The target was holo-[acyl-carrier-protein] synthase from Bacillales.

Target sequence: MLEISRVSLLLEGRHGERFVERVLTPAERRLAADKGKRRAEFIAGRFAAKEAISKAFGCGIGHTIGFLDMEIVPDNAGRPVAAISRECWARLGITEPESYNTHITITHQSELASAFAVIERKE

Starting binder sequence: SPADWKGVRMAIWLIALPDRDGKIEESVGYRADNPSDDDLLDAFREVFEEASRRMLAAVGDTEEYRRRLRAIFEAHEAKLREVLEERRRR

Here is the predicted structure of the unmutated complex.
């Protein structure tokens, strides 16, 4: 669970935009730009969710799964949905990505951001 | 190996609040190939209780932090139950 105030401090520093570019895809950056005062909260949630997904795959963020291999945008109901790049599925050795469901939820409680990821194989 | 993924996997990412002494709980999680629904719910509760214990030890055990952790638990448990219900329909 990521403390939102730490993300705010990082974003205010001279390396803040490099952090955003390393963690968020272009689509996610556009969503973040519309958040105003809640920008740090949004970024913290996406960071936590991507960490949770990578851990659920068993590898953590690294060579196999990078932050930019995951894109979390809302569906028509406003629910966050994770999309994983085809290249990332290949590095995971998964030839049939449609056999997997990735479920996420992102929760904020004051200065806390927490993410929960469940990866299941449909069989 | 990814080819052996046949079950539900989960991870919880838990961060200490507030960060008075620089300690952050990185993650606490559980992985299983094909657990029962009850095993998953029990594992989730145990993982979350351990993460909560570590966070409270790091930042101080207050009623406010306990309330925040309870709200987070309820939100994540609700999502897990949705996933399990959907899985049963298949």
């Amino acid at each position: 669970m990521l403390e939102i105030s730490r993300v705010s401090l990082l974003l205010e520093g001279r390396h803040g935009e490099r952090f955003v570019e390393r963690v968020l895809t272009p689509a996610e950056r556009r969503l973040a730009a519309d958040k105003g005062k809640r920008r740090a909260e949004f970024i913290a949630g996406r960071f936590a969710a991507k960490e949770a997904i990578s851990k659920a795959f068993g590898c953590g963020i690294g060579h196999t799964i990078g932050f930019l291999d995951m894109e979390i945008v809302p569906d028509n109901a406003g629910r966050p949905v994770a999309a994983i790049s085809r290249e990332c599925w290949a590095r995971l050795g998964i030839t049939e990505p449609e056999s997997y469901n990735t479920h996420i939820t992102i929760t904020h409680q004051s200065e806390l951001a927490s993410a929960f990821a469940v990866i299941e194989r449909k069989e | 190996s990814p080819a052996d993924w046949k079950g539900v996997r989960m991870a919880i990412w838990l961060i200490a609040l507030p960060d008075r002494d620089g300690k952050i709980e990185e993650s606490v999680g559980y992985r299983a190939d094909n657990p029962s629904d009850d095993d998953l719910l029990d594992a989730f509760r145990e993982v979350f209780e351990e993460a909560s214990r570590r966070m409270l030890a790091a930042v101080g055990d207050t009623e406010e932090y306990r309330r925040r952790l309870r709200a987070i638990f309820e939100a994540h448990e609700a999502k897990l139950r949705e996933v399990l219900e959907e899985r049963r329909r298949r």

All structures and effects on binding were computed rather than measured, and may be in error.

The binder edit V28D improved predicted binding over the starting design. V28, in strand 2, had no consistent contact with the target, whereas the aspartate lay just within reach of target K55. A negative charge near that lysine may have helped, although the contact was marginal. This variant became the parent, the best design so far and the basis for further edits.

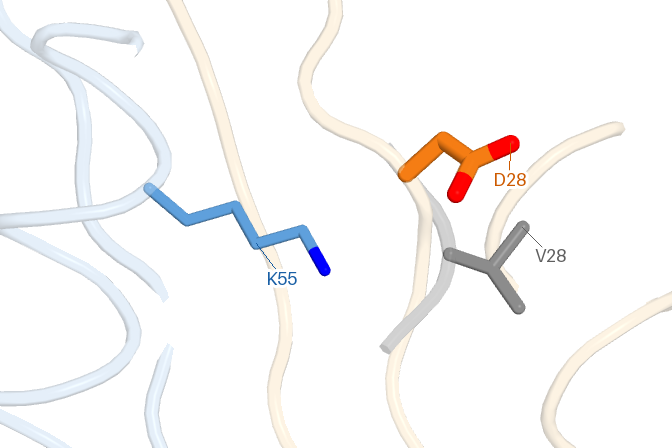
Binder edit V28D beside target K55, with the old side chain in gray, the new one in orange and the target in blue. Each close-up shows one of several predicted models, with close polar atoms joined by dashes; the discussion ignores those that don't recur across predictions.

With R90L, predicted affinity fell sharply, and the parent was retained. The arginine at the binder's C terminus had formed a salt bridge with target E120. Leucine cannot pair with a carboxylate and found no other stable partner, which probably accounted for the loss.

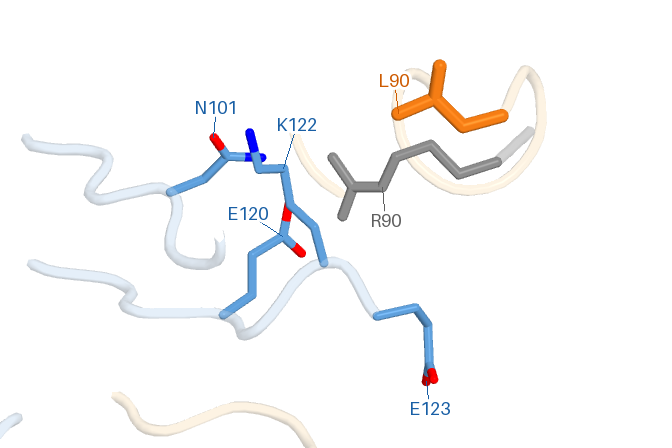
Binder edit R90L with target N101, E120, K122 and E123.

H76N left predicted binding essentially unchanged and was not kept. In helix 2, the histidine had rested against target T105, S114, A115 and F116 and hydrogen-bonded to S114. Asparagine preserved that bond and the F116 contact and added a hydrogen bond to target T107, so its amide may have compensated for the lighter packing.

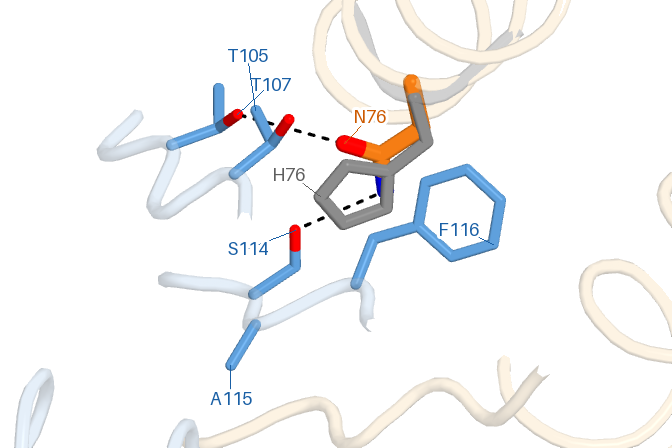
Binder edit H76N among target T105, T107, S114, A115 and F116.

The K79I variant ranked far lower than the parent and was discarded. The helix 2 lysine had lain across target T105 and F116, but isoleucine reached only T105. The long, flexible stem of lysine may fit this surface better than a shorter, β-branched side chain. Farther away, binder W5 lost contact with target F57.

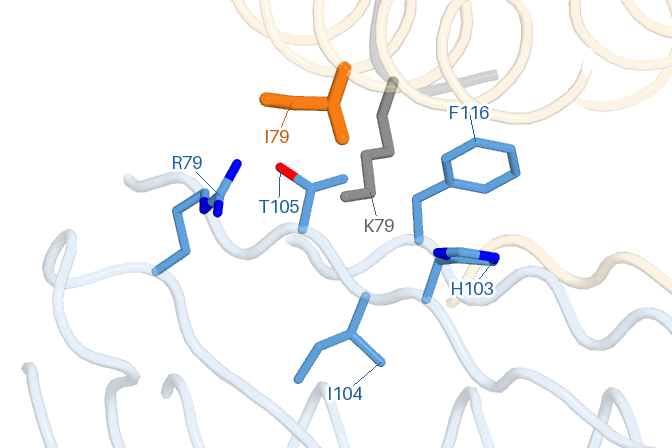
Binder edit K79I with target R79, H103, T105 and F116.

E86P greatly reduced predicted binding and was also dropped. The glutamate had only grazed target H103, and losing so light a contact hardly explained the result. More likely, proline, which lacks a backbone amide hydrogen, distorted the end of helix 2 leading to binder R90.

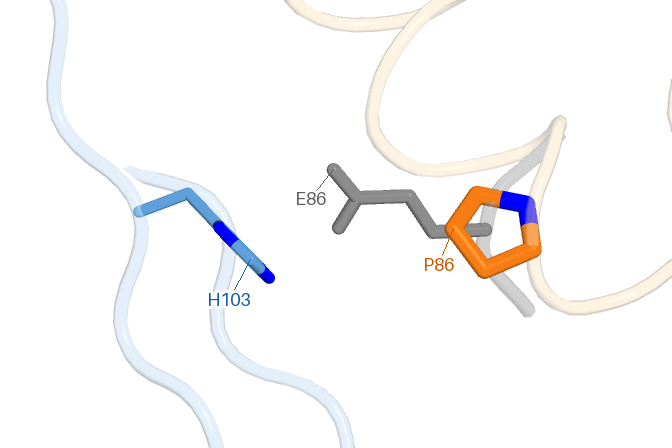
Binder edit E86P near target H103.

For A75S, the ranking was about level with the parent, so alanine stayed. Both residues sat against target T107 from helix 2, and serine also hydrogen-bonded to it. The new bond may have done little more than replace the hydroxyl groups' bonds to water.

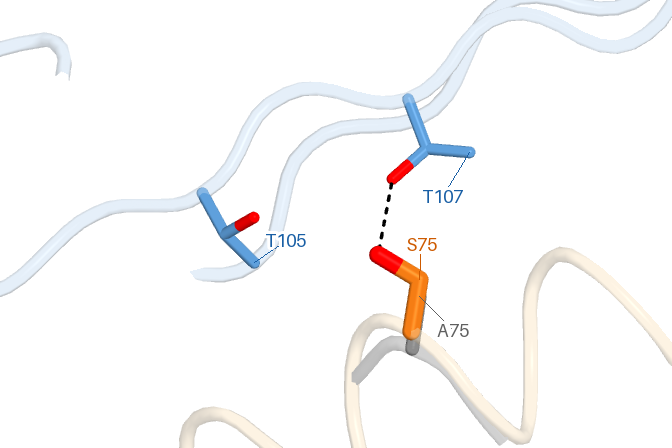
Binder edit A75S beside target T105 and T107.

Predicted affinity fell steeply with A11R, which was rejected. In strand 1, alanine had nestled against target A52, K55 and A56 while its backbone paired with target A117. In the variant the binder shifted, and the arginine hydrogen-bonded to the backbone of target F57 while its own backbone paired with target I119. The site apparently had no room for a long side chain, forcing the strand out of its original register.

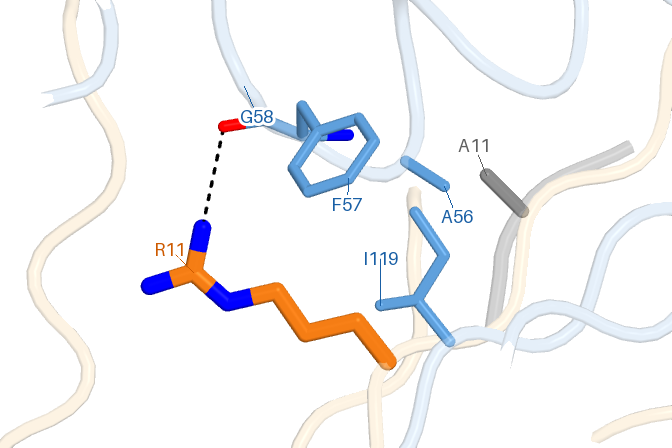
Binder edit A11R with target A56, F57, G58 and I119, the parent superimposed on the new pose.

V83W made no appreciable difference to predicted binding and was not carried forward. Valine in helix 2 had touched target H103, and tryptophan extended to target V118 as well, so the extra bulk was accommodated without evident benefit. Hydrogen bonds from binder D4 to target T95 disappeared here, as they had with R90L, K79I, E86P and A11R, suggesting that their loss alone did not explain those earlier declines.

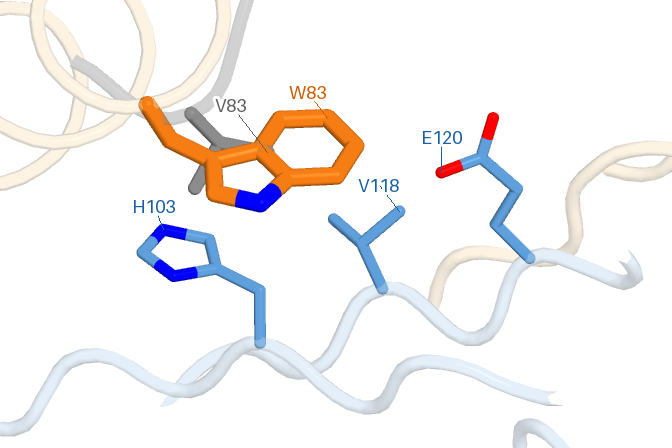
Binder edit V83W with target H103, V118 and E120, the parent superimposed on the new pose.

The I12Y variant ranked worse, leaving the parent in place. Isoleucine in strand 1 had packed against target F116, whereas tyrosine made only glancing contact with target A52 and F116. A compact aliphatic side chain probably fitted against this ring more closely than the larger, more polar phenol could.

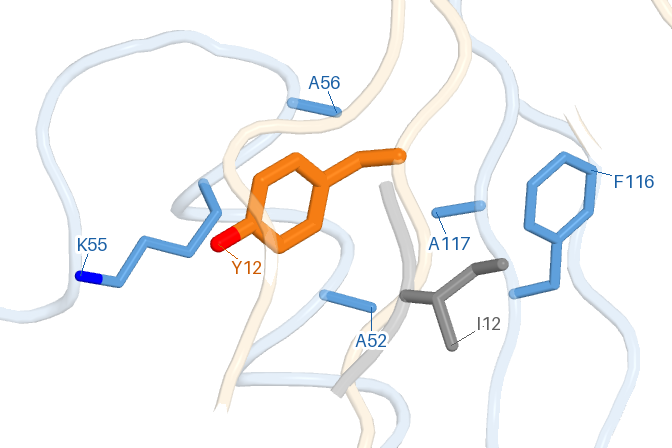
Binder edit I12Y with target A52, K55, A56, F116 and A117, the parent superimposed on the new pose.

Predicted affinity rose with E26V. The strand 2 glutamate had formed a salt bridge with target K55, and valine made no lasting target contact, so the contacts did not explain the gain. One possibility is that valine, which favors β structure, stabilized the binder's sheet. V28D/E26V became the parent.

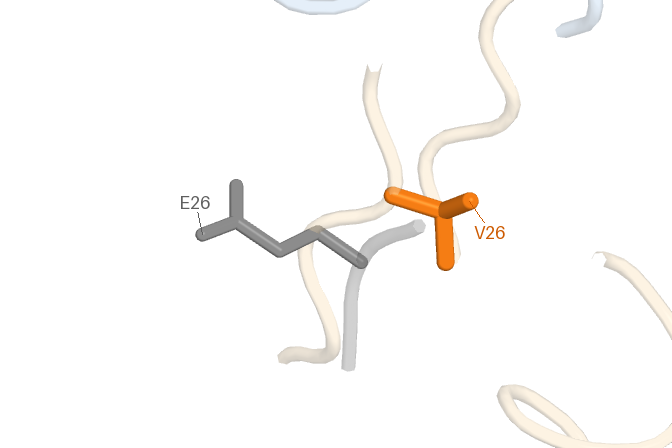
Binder edit E26V, the previous parent superimposed on the new pose, with no target residue near enough to draw.

H76L ranked far worse than this parent and was set aside. Leucine still met target T105 and F116 from helix 2, but gave up the contacts with target S114 and A115, including the hydrogen bond to S114. Because asparagine had kept that bond and was tolerated in the earlier parent, hydrogen bonding seemed more important here than hydrophobicity.

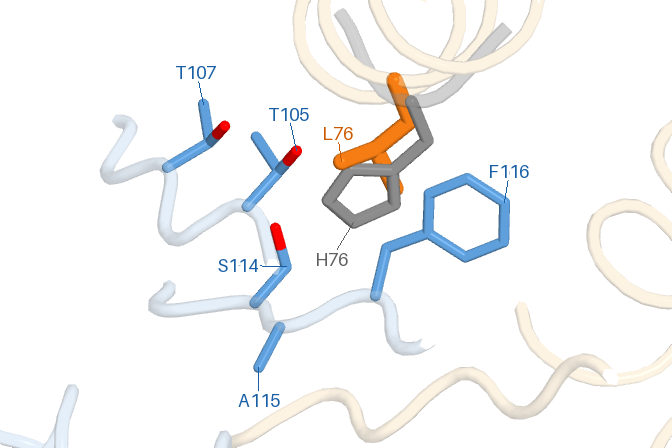
Binder edit H76L among target T105, T107, S114, A115 and F116.

With K23P, predicted binding was improved. The lysine, in a binder loop, had no regular partner on the target, whereas proline settled against target R6. Proline may have stiffened the loop while supplying a nonpolar surface for the arginine's stem, and removing a positive charge near that arginine could also have helped. The edit was kept, making V28D/E26V/K23P the parent.

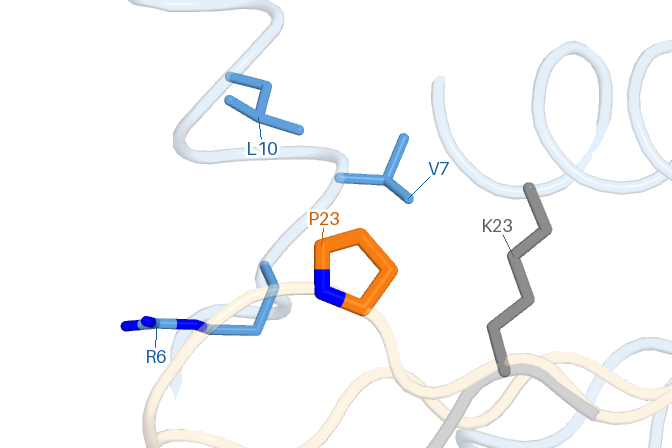
Binder edit K23P with target R6, V7 and L10, the previous parent superimposed on the new pose.

The W13A variant ranked about the same and was not adopted. Tryptophan in strand 1 had covered target A48, E51, A52 and K55, of which alanine reached only A48. The hydrogen bonds from its backbone to target S114 and A115 persisted, suggesting that strand pairing mattered more at this position than the large ring.

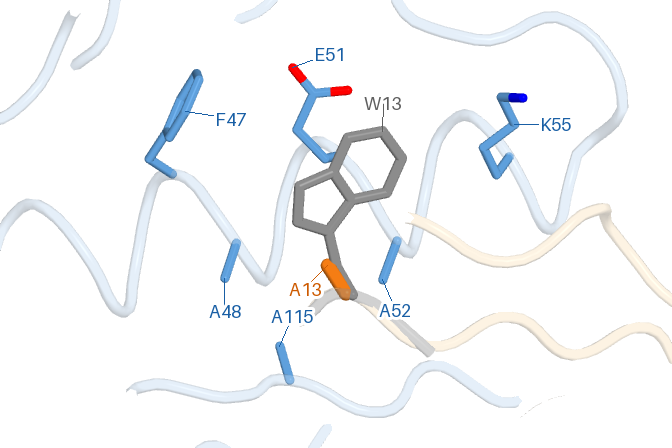
Binder edit W13A with target F47, A48, E51, A52, K55 and A115.

Predicted affinity held steady with L17K, and the parent kept its leucine. This loop residue exchanged a side-chain contact with target V7 for one with target E111, while its backbone stayed hydrogen-bonded to that of E111. Here too, the preserved backbone bond may explain the tolerance.

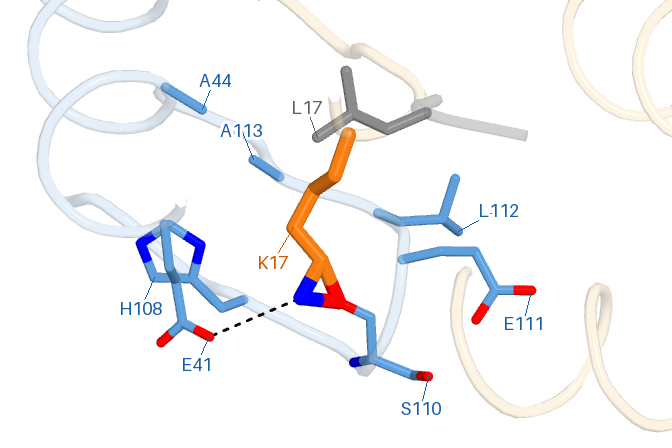
Binder edit L17K with target S110, E111, L112, A113 and nearby residues.

W5G reduced predicted binding and was not retained. From the binder's N-terminal loop, tryptophan had packed against target F57, Y100 and I119, with its backbone hydrogen-bonded to target Y100 and R121. Glycine merely brushed R121. Removing the ring probably cost a hydrophobic anchor and loosened the loop.

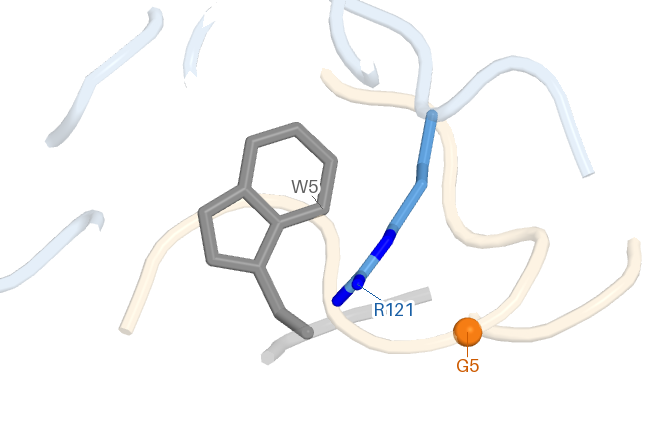
Binder edit W5G near target R121, the parent superimposed on the new pose.

R20A had little effect on the ranking, and the parent stood. Neither arginine nor alanine at this loop position engaged the target consistently, in keeping with a side chain that contributed little to the interface.

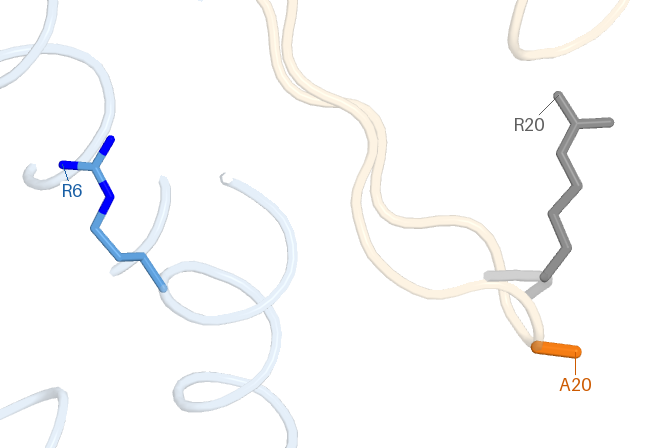
Binder edit R20A near target R6.

With R9S, predicted binding was effectively unchanged, and the edit was not taken up. The strand 1 arginine had hydrogen-bonded to the backbone of target F57, and serine bonded to that of target A56 instead. Both packed against A56 and kept the backbone pairing with target I119, so a short polar residue appeared sufficient.

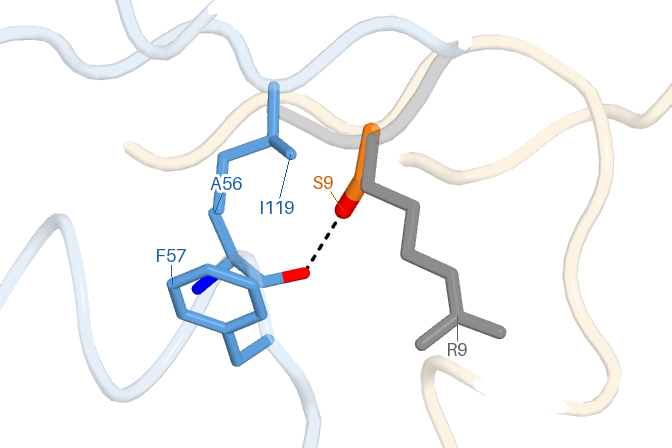
Binder edit R9S with target A56, F57 and I119.

The best design overall was V28D/E26V/K23P, which ranked far higher than the starting design and had a confidently predicted interface.

Final binder sequence: SPADWKGVRMAIWLIALPDRDGPIEVSDGYRADNPSDDDLLDAFREVFEEASRRMLAAVGDTEEYRRRLRAIFEAHEAKLREVLEERRRR

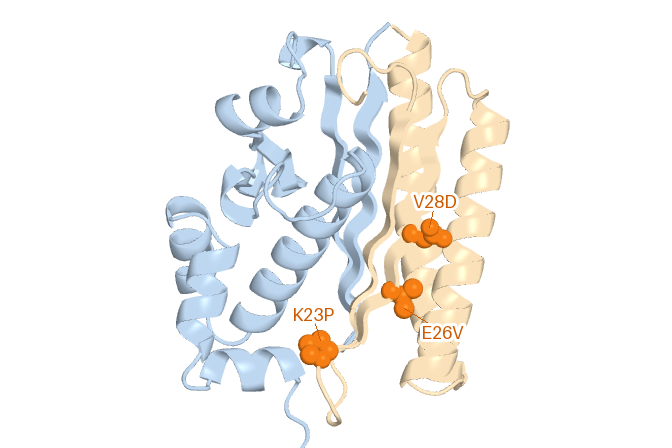
The final complex, with the target in pale blue, the binder in pale orange and the side chains of V28D/E26V/K23P as orange spheres.

Taken together, the predictions favored a binder whose strand 1 extends the target's β-sheet, with binder positions 9, 11, 13 and 15 pairing through the backbone with target I119, A117, A115 and A113, respectively. Along this strand they favored a small residue at 11 and a compact hydrophobic one at 12 against target F116, with a large aromatic residue at 5 in the preceding loop. On the helix 2 side of the binder, they favored a hydrogen-bonding side chain at 76 for target S114, a long one at 79 spanning target T105 and F116, and a positive charge at 90 for target E120. At the binder's periphery, they preferred proline at 23, valine at 26 and aspartate at 28, while positions 9, 13, 17, 20, 75 and 83 tolerated the replacements tried. The changes to avoid in the binder, according to the predictions, were bulk at 11 or 12, loss of the ring at 5, a purely nonpolar residue at 76, 79 or 90, and proline at 86 within helix 2.